# An antibody Fv against Immunity protein 70

A tryptophan in a surface loop marked the site on bacterial Immunity protein 70. The site also included a helical tyrosine and glutamine, a strand bearing glutamates, and both ends of the chain.

Target sequence: MAVGFKVGFLWYQIGSGDFLHCFFSTVAVNLENNSWGSRFPLIMNQLYQGSLESENVSKALIELNTIKEELRKISPNKVIWDIDDIKKLPPWGDNISKDITDLSNYFVTSDGEDFLTLFKHALEKSQELGLPIEIESL

Starting Fv: VH: QVQLVQSGAEVKKPGASVKVSCKAFGYNFTTYNMHWVRQAPGQGLEWVGWIIPNNGETNYAQKFQGRVTMTRDTSISTAYMELSRLRSDDTAVYYCARQRPFPPSFDIWGQGTMVTVSS VL: DIQMTQSPSSVSASVGDRVTIACRASESVSKKLNWYQQRPGKAPQLLIYAASYLESGVPSRFSGSGSGTDFTLTINSLQPEDFATYYCQQSRSQRRTFGGGTKLEIK

Here is the predicted structure of the unmutated complex.
Amino acid sequence: MAVGFKVGFLWYQIGSGDFLHCFFSTVAVNLENNSWGSRFPLIMNQLYQGSLESENVSKALIELNTIKEELRKISPNKVIWDIDDIKKLPPWGDNISKDITDLSNYFVTSDGEDFLTLFKHALEKSQELGLPIEIESL
Amino acid sequence: QVQLVQSGAEVKKPGASVKVSCKAFGYNFTTYNMHWVRQAPGQGLEWVGWIIPNNGETNYAQKFQGRVTMTRDTSISTAYMELSRLRSDDTAVYYCARQRPFPPSFDIWGQGTMVTVSS
Amino acid sequence: DIQMTQSPSSVSASVGDRVTIACRASESVSKKLNWYQQRPGKAPQLLIYAASYLESGVPSRFSGSGSGTDFTLTINSLQPEDFATYYCQQSRSQRRTFGGGTKLEIK
Repeated sequence: MAVGFKVGFLWYQIGSGDFLHCFFSTVAVNLENNSWGSRFPLIMNQLYQGSLESENVSKALIELNTIKEELRKISPNKVIWDIDDIKKLPPWGDNISKDITDLSNYFVTSDGEDFLTLFKHALEKSQELGLPIEIESL
Repeated sequence: QVQLVQSGAEVKKPGASVKVSCKAFGYNFTTYNMHWVRQAPGQGLEWVGWIIPNNGETNYAQKFQGRVTMTRDTSISTAYMELSRLRSDDTAVYYCARQRPFPPSFDIWGQGTMVTVSS
Repeated sequence: DIQMTQSPSSVSASVGDRVTIACRASESVSKKLNWYQQRPGKAPQLLIYAASYLESGVPSRFSGSGSGTDFTLTINSLQPEDFATYYCQQSRSQRRTFGGGTKLEIK
């Protein structure tokens, strides 16, 4: 299942649904102590459920920046593929590029973009256009 | 084993209240939103509302606003739905259902709780 | 709230038949549309999510299609265990809504 961020007619390609769930599982385990949405409710609850209204985007950008800064301090081997099966490894195992130094640059979209940079751009566009940002499947 | 187990059947008089419980097993209760759905005898499914177990935030269908209260106790992984000022057309099976975060869908359902409202 | 209209309300078919059930939304729900199967006396079970993806363990004779306002569920070789009621449900808005259901009766 391919997923992306949608803002009006704009599409921001992410990758597979499993890849996206990996990102959210990693945040929940490493930054929220398995208490889903306890620190980042706009991103973890509202957006991941499918949409975030544009008036909440400035707060979501603060959440995302905090996520990025804290993930920068965490080793790639702390990635969580699936919060409901924490012993399951990503399909690529530990075979990752030397350019990946921490969890803030671990996530790369199917188009080769830095995921957190893409995420920030999609949120900024939602704010600019006054339109909700959604996570959607093709 | 992932499952939702609900409290037993209730028989109530008009004007009373009922509180149905839904206990979660085999998963992290705060990861998934909880929904309540009812079904009157011979009728279709009707969405009642949801609760976010982590923070207690709720959203109710318009027709239940002011009569339904959804709560949870995270220490025992249990969600509750209380419906007040019962009337005969509240007779239904009440289900709890877990919502998978993405794609949002009700992937695990409780067994249902029959609530009968009769004089 | 987004209204979901299912048709037909009931259908009678034979084992081996192809059955198509329609669901229409009052406004676009994109692909945020789920299908549930409910056998008599049982809780509903998730059948299809995101319009077209089969839940784990669902036979390949089931398929879903559509986007926006018009969706279909197809059963491509009706089996006796498919006797059930089928519901569509939108997940685009925070307030979820279900279609009225389609009761499938085996001749």

All structures and effects on binding were a prediction model's estimates, plausible perhaps but never measured. Binder residues carry HC (heavy chain) or LC (light chain), and numbering runs sequentially along each chain. Each mutant was made from, and compared with, the best design so far: the baseline.

## 1. LC Y to N at position 53

Changing Y to N at LC position 53 was predicted to impair binding and was dropped. The CDR-L2 tyrosine had rested against target M1 and hydrogen-bonded to the backbone of target L138. Asparagine may have been too short to do either, though it could not be placed reliably.

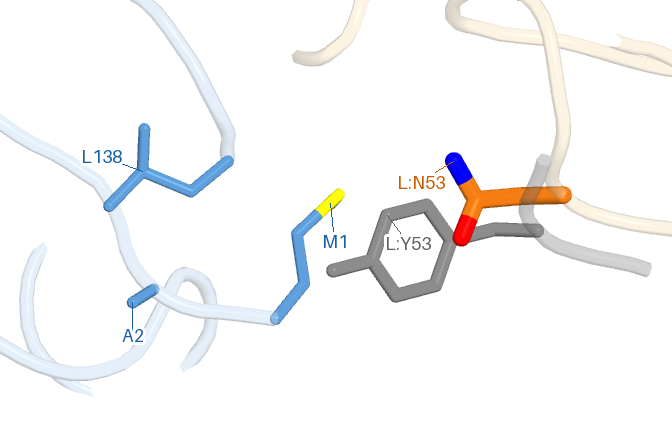
LC Y to N at position 53 beside target M1, A2 and L138, with the old side chain gray, the new orange and the target blue. Throughout, dashed lines are the polar contacts of just the one model drawn; the discussion ignores those that don't recur across predictions.

## 2. HC P to N at position 104

The mutant with P to N at HC position 104 outperformed the baseline in silico and replaced it. The CDR-H3 proline had simply leaned on target Q49, whereas asparagine hydrogen-bonded to that residue's backbone. An amide probably suited this polar spot better.

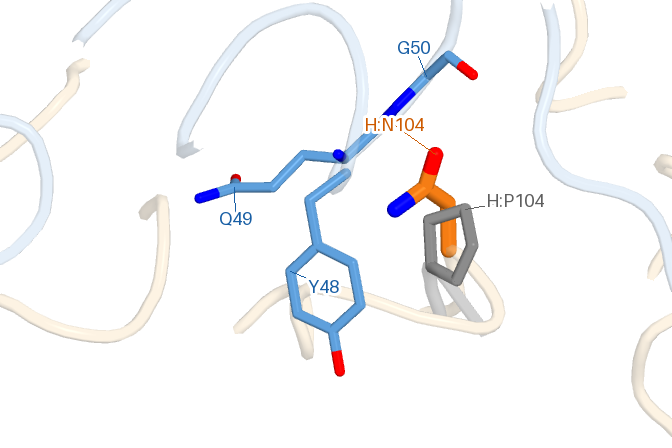
HC P to N at position 104, with target Y48, Q49 and G50.

## 3. HC N to W at position 33

Predicted binding improved with N to W at HC position 33, and the mutation was kept. In CDR-H1, tryptophan preserved asparagine's hydrogen bond to target Q49 while packing against target N45 and Q49. Broader coverage of the helix was the likely benefit.

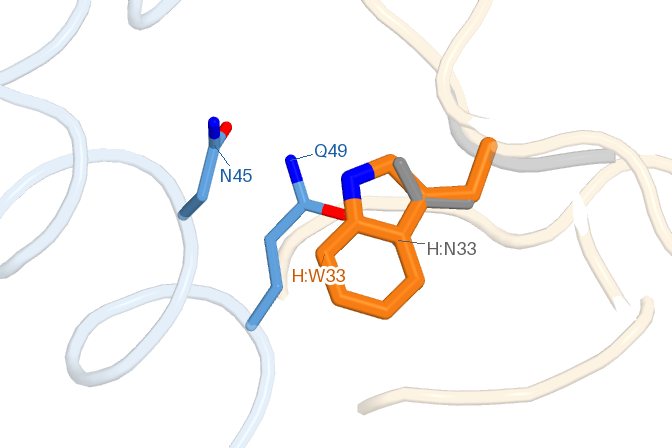
HC N to W at position 33, with target N45 and Q49.

## 4. LC K to W at position 32

Mutating K to W at LC position 32 was predicted to impair binding severely, so lysine stayed. This CDR-L1 residue had hydrogen-bonded to the backbone of target I135, between target E134 and E136. Tryptophan's placement was uncertain, but a bulky neutral ring was presumably a poor substitute for a flexible cation beside an acidic strand.

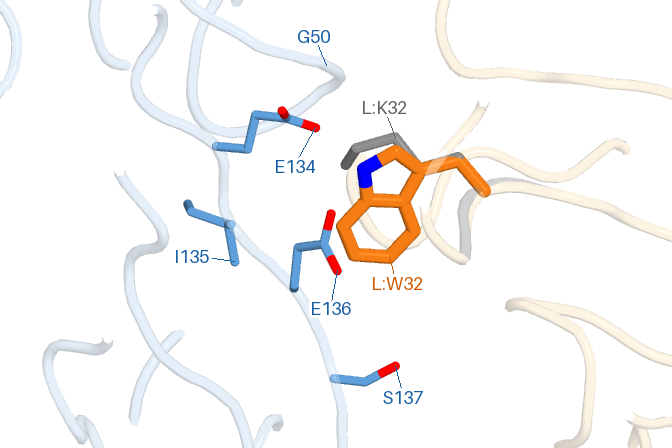
LC K to W at position 32, overlaid on the earlier pose, with target E134, I135 and E136.

## 5. HC N to Q at position 54 and LC R to L at position 96

Together, N to Q at HC position 54 and R to L at LC position 96 were predicted to improve binding, and both were carried forward. In CDR-H2, a hydrogen bond to target S35 gave way to packing against target S38. In CDR-L3, arginine had only grazed target Q49, and leucine made no lasting contact. LC K32 also gained packing against target E136. Neither mutation was tried alone, so the credit could not be divided.

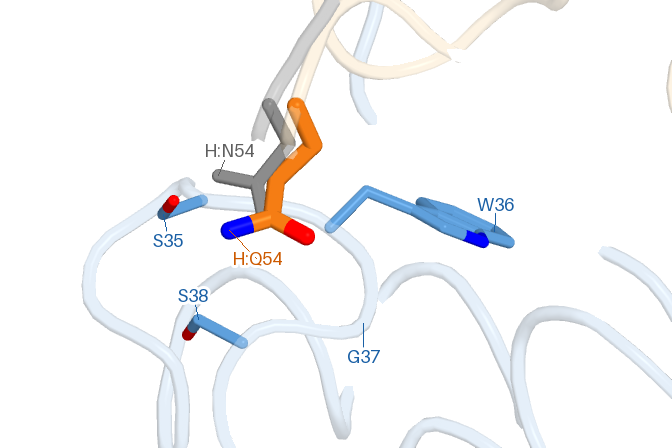
HC N to Q at position 54, with target S35 through S38.

## 6. HC T to W at position 31

With T to W at HC position 31, the mutant underperformed in silico and was set aside. Threonine had touched target W36 and hydrogen-bonded through its backbone to target Q49. Tryptophan instead lay against target N34 and I83, bonding to the backbone of the former. HC N28 and HC T30 lost their bonds to that backbone, and HC Y32 its packing against target D84, suggesting that the ring unsettled CDR-H1.

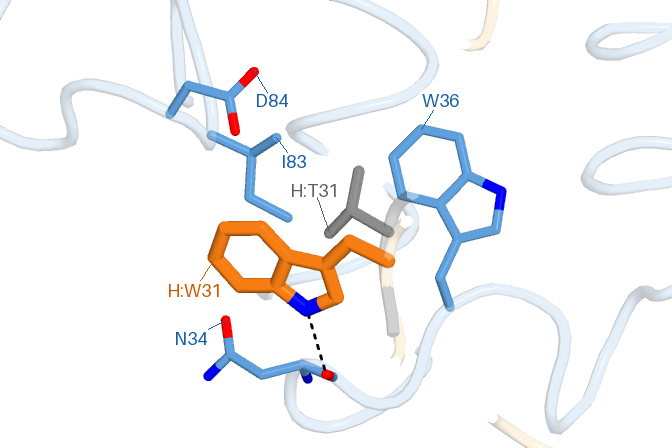
HC T to W at position 31, with target N34, W36, I83 and D84.

## 7. HC P to H at position 101

The mutation P to H at HC position 101 was predicted to improve binding and joined the baseline. Proline had contacted target Y48 and Q49; histidine lay against target W36 and Y48, plausibly a good setting for an aromatic ring. HC N104 gained a hydrogen bond to target Q49, as did LC K32 to the backbone of target G50. However, HC T30 lost its bond to the backbone of target N34, and HC F102 left target M1.

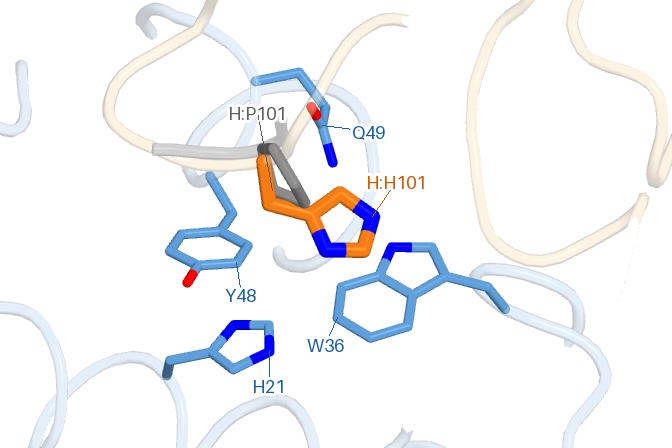
HC P to H at position 101, with target H21, W36, Y48 and Q49.

## 8. HC H to D at position 101

The mutant carrying H to D at HC position 101 underperformed badly in silico, and histidine was retained. No dependable pose emerged for aspartate. It probably sacrificed histidine's packing against target W36 and Y48 while bringing a charge that was costly to bury.

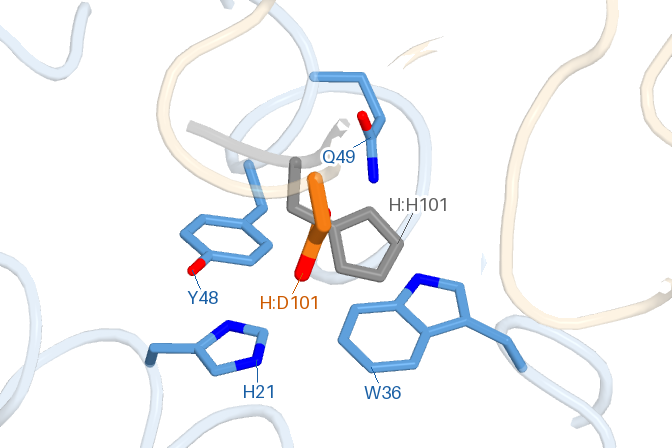
HC H to D at position 101, overlaid on the earlier pose, with target W36 and Y48.

## 9. HC F to L at position 102

Predicted binding was impaired by F to L at HC position 102, which was not kept. Phenylalanine had spanned target V3, Y48, I135 and E136. Leucine held target Y48 and I135 but exchanged the others for target Q49 and G50. HC H101 and HC N104 gained hydrogen bonds to target Q49, though the latter lost its packing there. These bonds apparently could not repay the ring's lost reach.

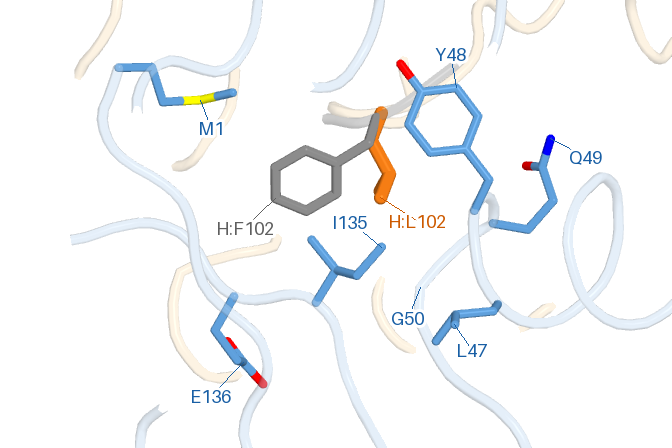
HC F to L at position 102, with target Y48, Q49, G50, I135 and E136.

## 10. HC Q to Y at position 54

Changing Q to Y at HC position 54 was predicted to impair binding greatly, leaving the baseline unchanged. Both side chains sat against target S35 and S38. HC F102 regained target M1, but hydrogen bonds from HC N28 to the backbone of target N34 and from HC N104 to target Q49 disappeared. The rigid ring may have shifted the binder, although the contacts hardly explained so large an effect.

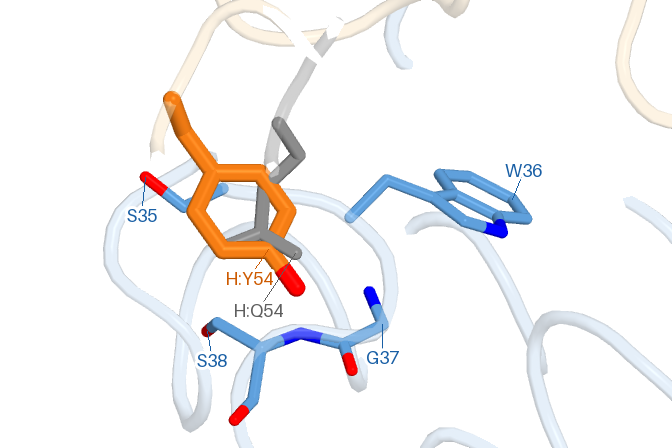
HC Q to Y at position 54, with target S35 through S38.

## 11. HC Y to D at position 32

With Y to D at HC position 32, the mutant fell far below the baseline in silico and was discarded. Tyrosine had packed against target D84 and hydrogen-bonded to it. Aspartate set one negative charge beside another, and repulsion likely outweighed new CDR-H3 contacts with target Q49 and M1.

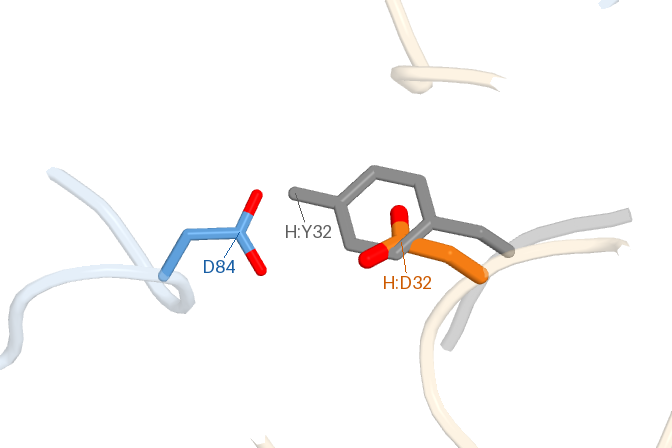
HC Y to D at position 32, with target D84.

## 12. HC W to Y at position 33

Mutating W to Y at HC position 33 left predicted binding essentially unchanged, and tryptophan stayed. Either ring covered target N45 and Q49, suggesting that an aromatic face was what mattered. HC H101 gained packing and a hydrogen bond at target Q49, while HC Q99 and HC N104 lost their bonds to it. LC K32 also lost its bond to the backbone of target G50.

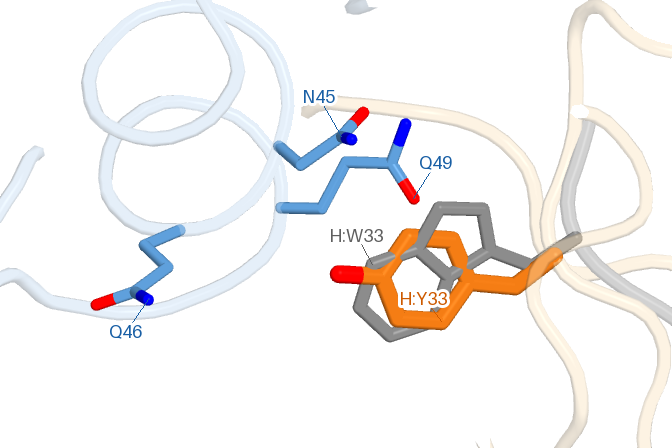
HC W to Y at position 33, with target N45, Q46 and Q49.

## 13. HC F to E at position 102

The mutation F to E at HC position 102 underperformed in silico and was dropped. Like leucine, glutamate traded target V3 and E136 for target Q49 and G50; it also made a main-chain hydrogen bond with target Y48. LC K32 lost its salt bridge to target E134, and LC K31 its contact with target L138. Loss of the ring again seemed a likely cause.

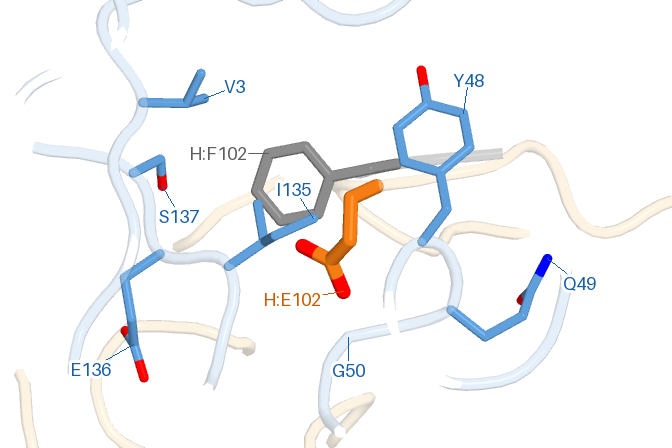
HC F to E at position 102, with target V3, Y48, I135 and E136.

## 14. HC Q to H at position 54

Changing Q to H at HC position 54 was predicted to impair binding, so glutamine remained. Histidine kept the contacts with target S35 and S38 and added a hydrogen bond to the backbone of target W36. As with tyrosine, however, HC N28 lost its bond to target N34, hinting that rings here disturbed the neighbouring loop.

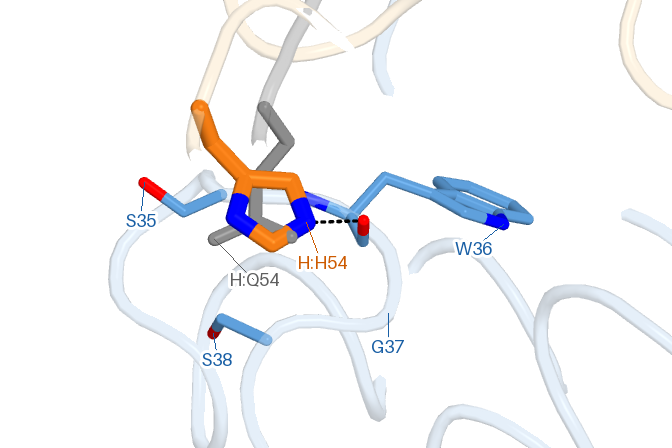
HC Q to H at position 54, with target S35 through S38.

## 15. LC A to Y at position 50

The mutant with A to Y at LC position 50 roughly matched the baseline in silico and was not adopted. Alanine had scarcely reached target M1 and S137. Tyrosine packed against both and hydrogen-bonded to target E136 and the backbone of target S137. LC Y49 met target M1 and HC H101 bonded to target Q49, while LC K31 left target L138. The contacts did not explain the lack of benefit.

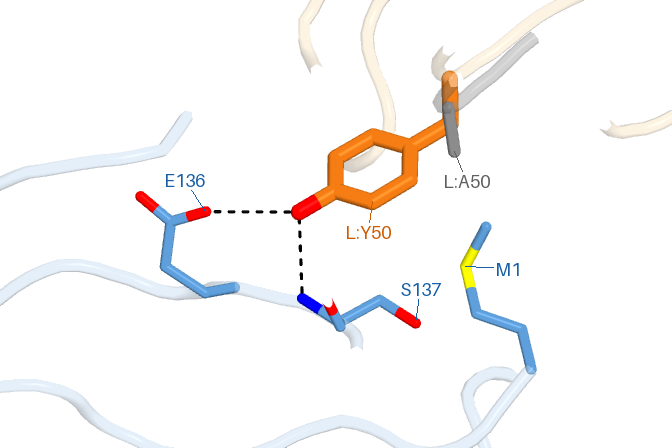
LC A to Y at position 50, with target M1, E136 and S137.

## The final design and what the target favored

Mutant 7 was the best overall and far outperformed the start in silico. Its HC carried N to W at position 33, N to Q at position 54, P to H at position 101 and P to N at position 104. Its LC carried R to L at position 96.

Final Fv: VH: QVQLVQSGAEVKKPGASVKVSCKAFGYNFTTYWMHWVRQAPGQGLEWVGWIIPQNGETNYAQKFQGRVTMTRDTSISTAYMELSRLRSDDTAVYYCARQRHFPNSFDIWGQGTMVTVSS VL: DIQMTQSPSSVSASVGDRVTIACRASESVSKKLNWYQQRPGKAPQLLIYAASYLESGVPSRFSGSGSGTDFTLTINSLQPEDFATYYCQQSRSQRLTFGGGTKLEIK

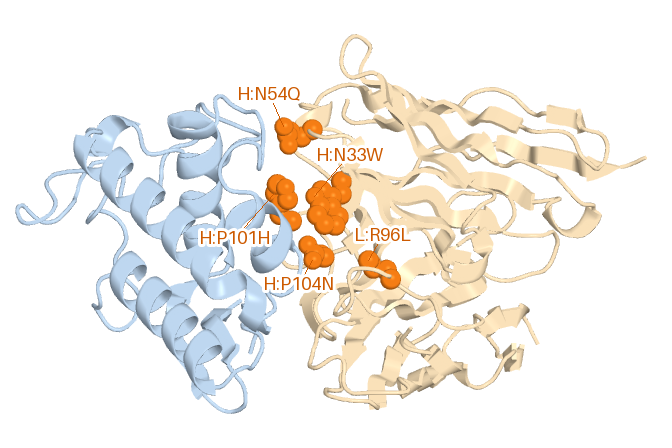
The final complex, with the target pale blue, the binder pale orange and side chains differing from the start as orange spheres.

The predictions favored an aromatic centre: tryptophan or tyrosine at HC position 33 over target N45 and Q49, HC H101 against target W36 and Y48, and HC F102 reaching from target Y48 to the strands. Around it they favored polar partners: HC N104 at target Q49, HC Y32 at target D84, LC K32 beside the acidic strand, and LC Y53 across the target's termini. At HC position 54, flexible glutamine was preferred to either ring tried.

They disfavored acidic side chains at HC positions 32, 101 and 102, tryptophan at HC position 31 or LC position 32, and smaller replacements for HC F102 or LC Y53. Additional contacts alone did not ensure better predicted binding.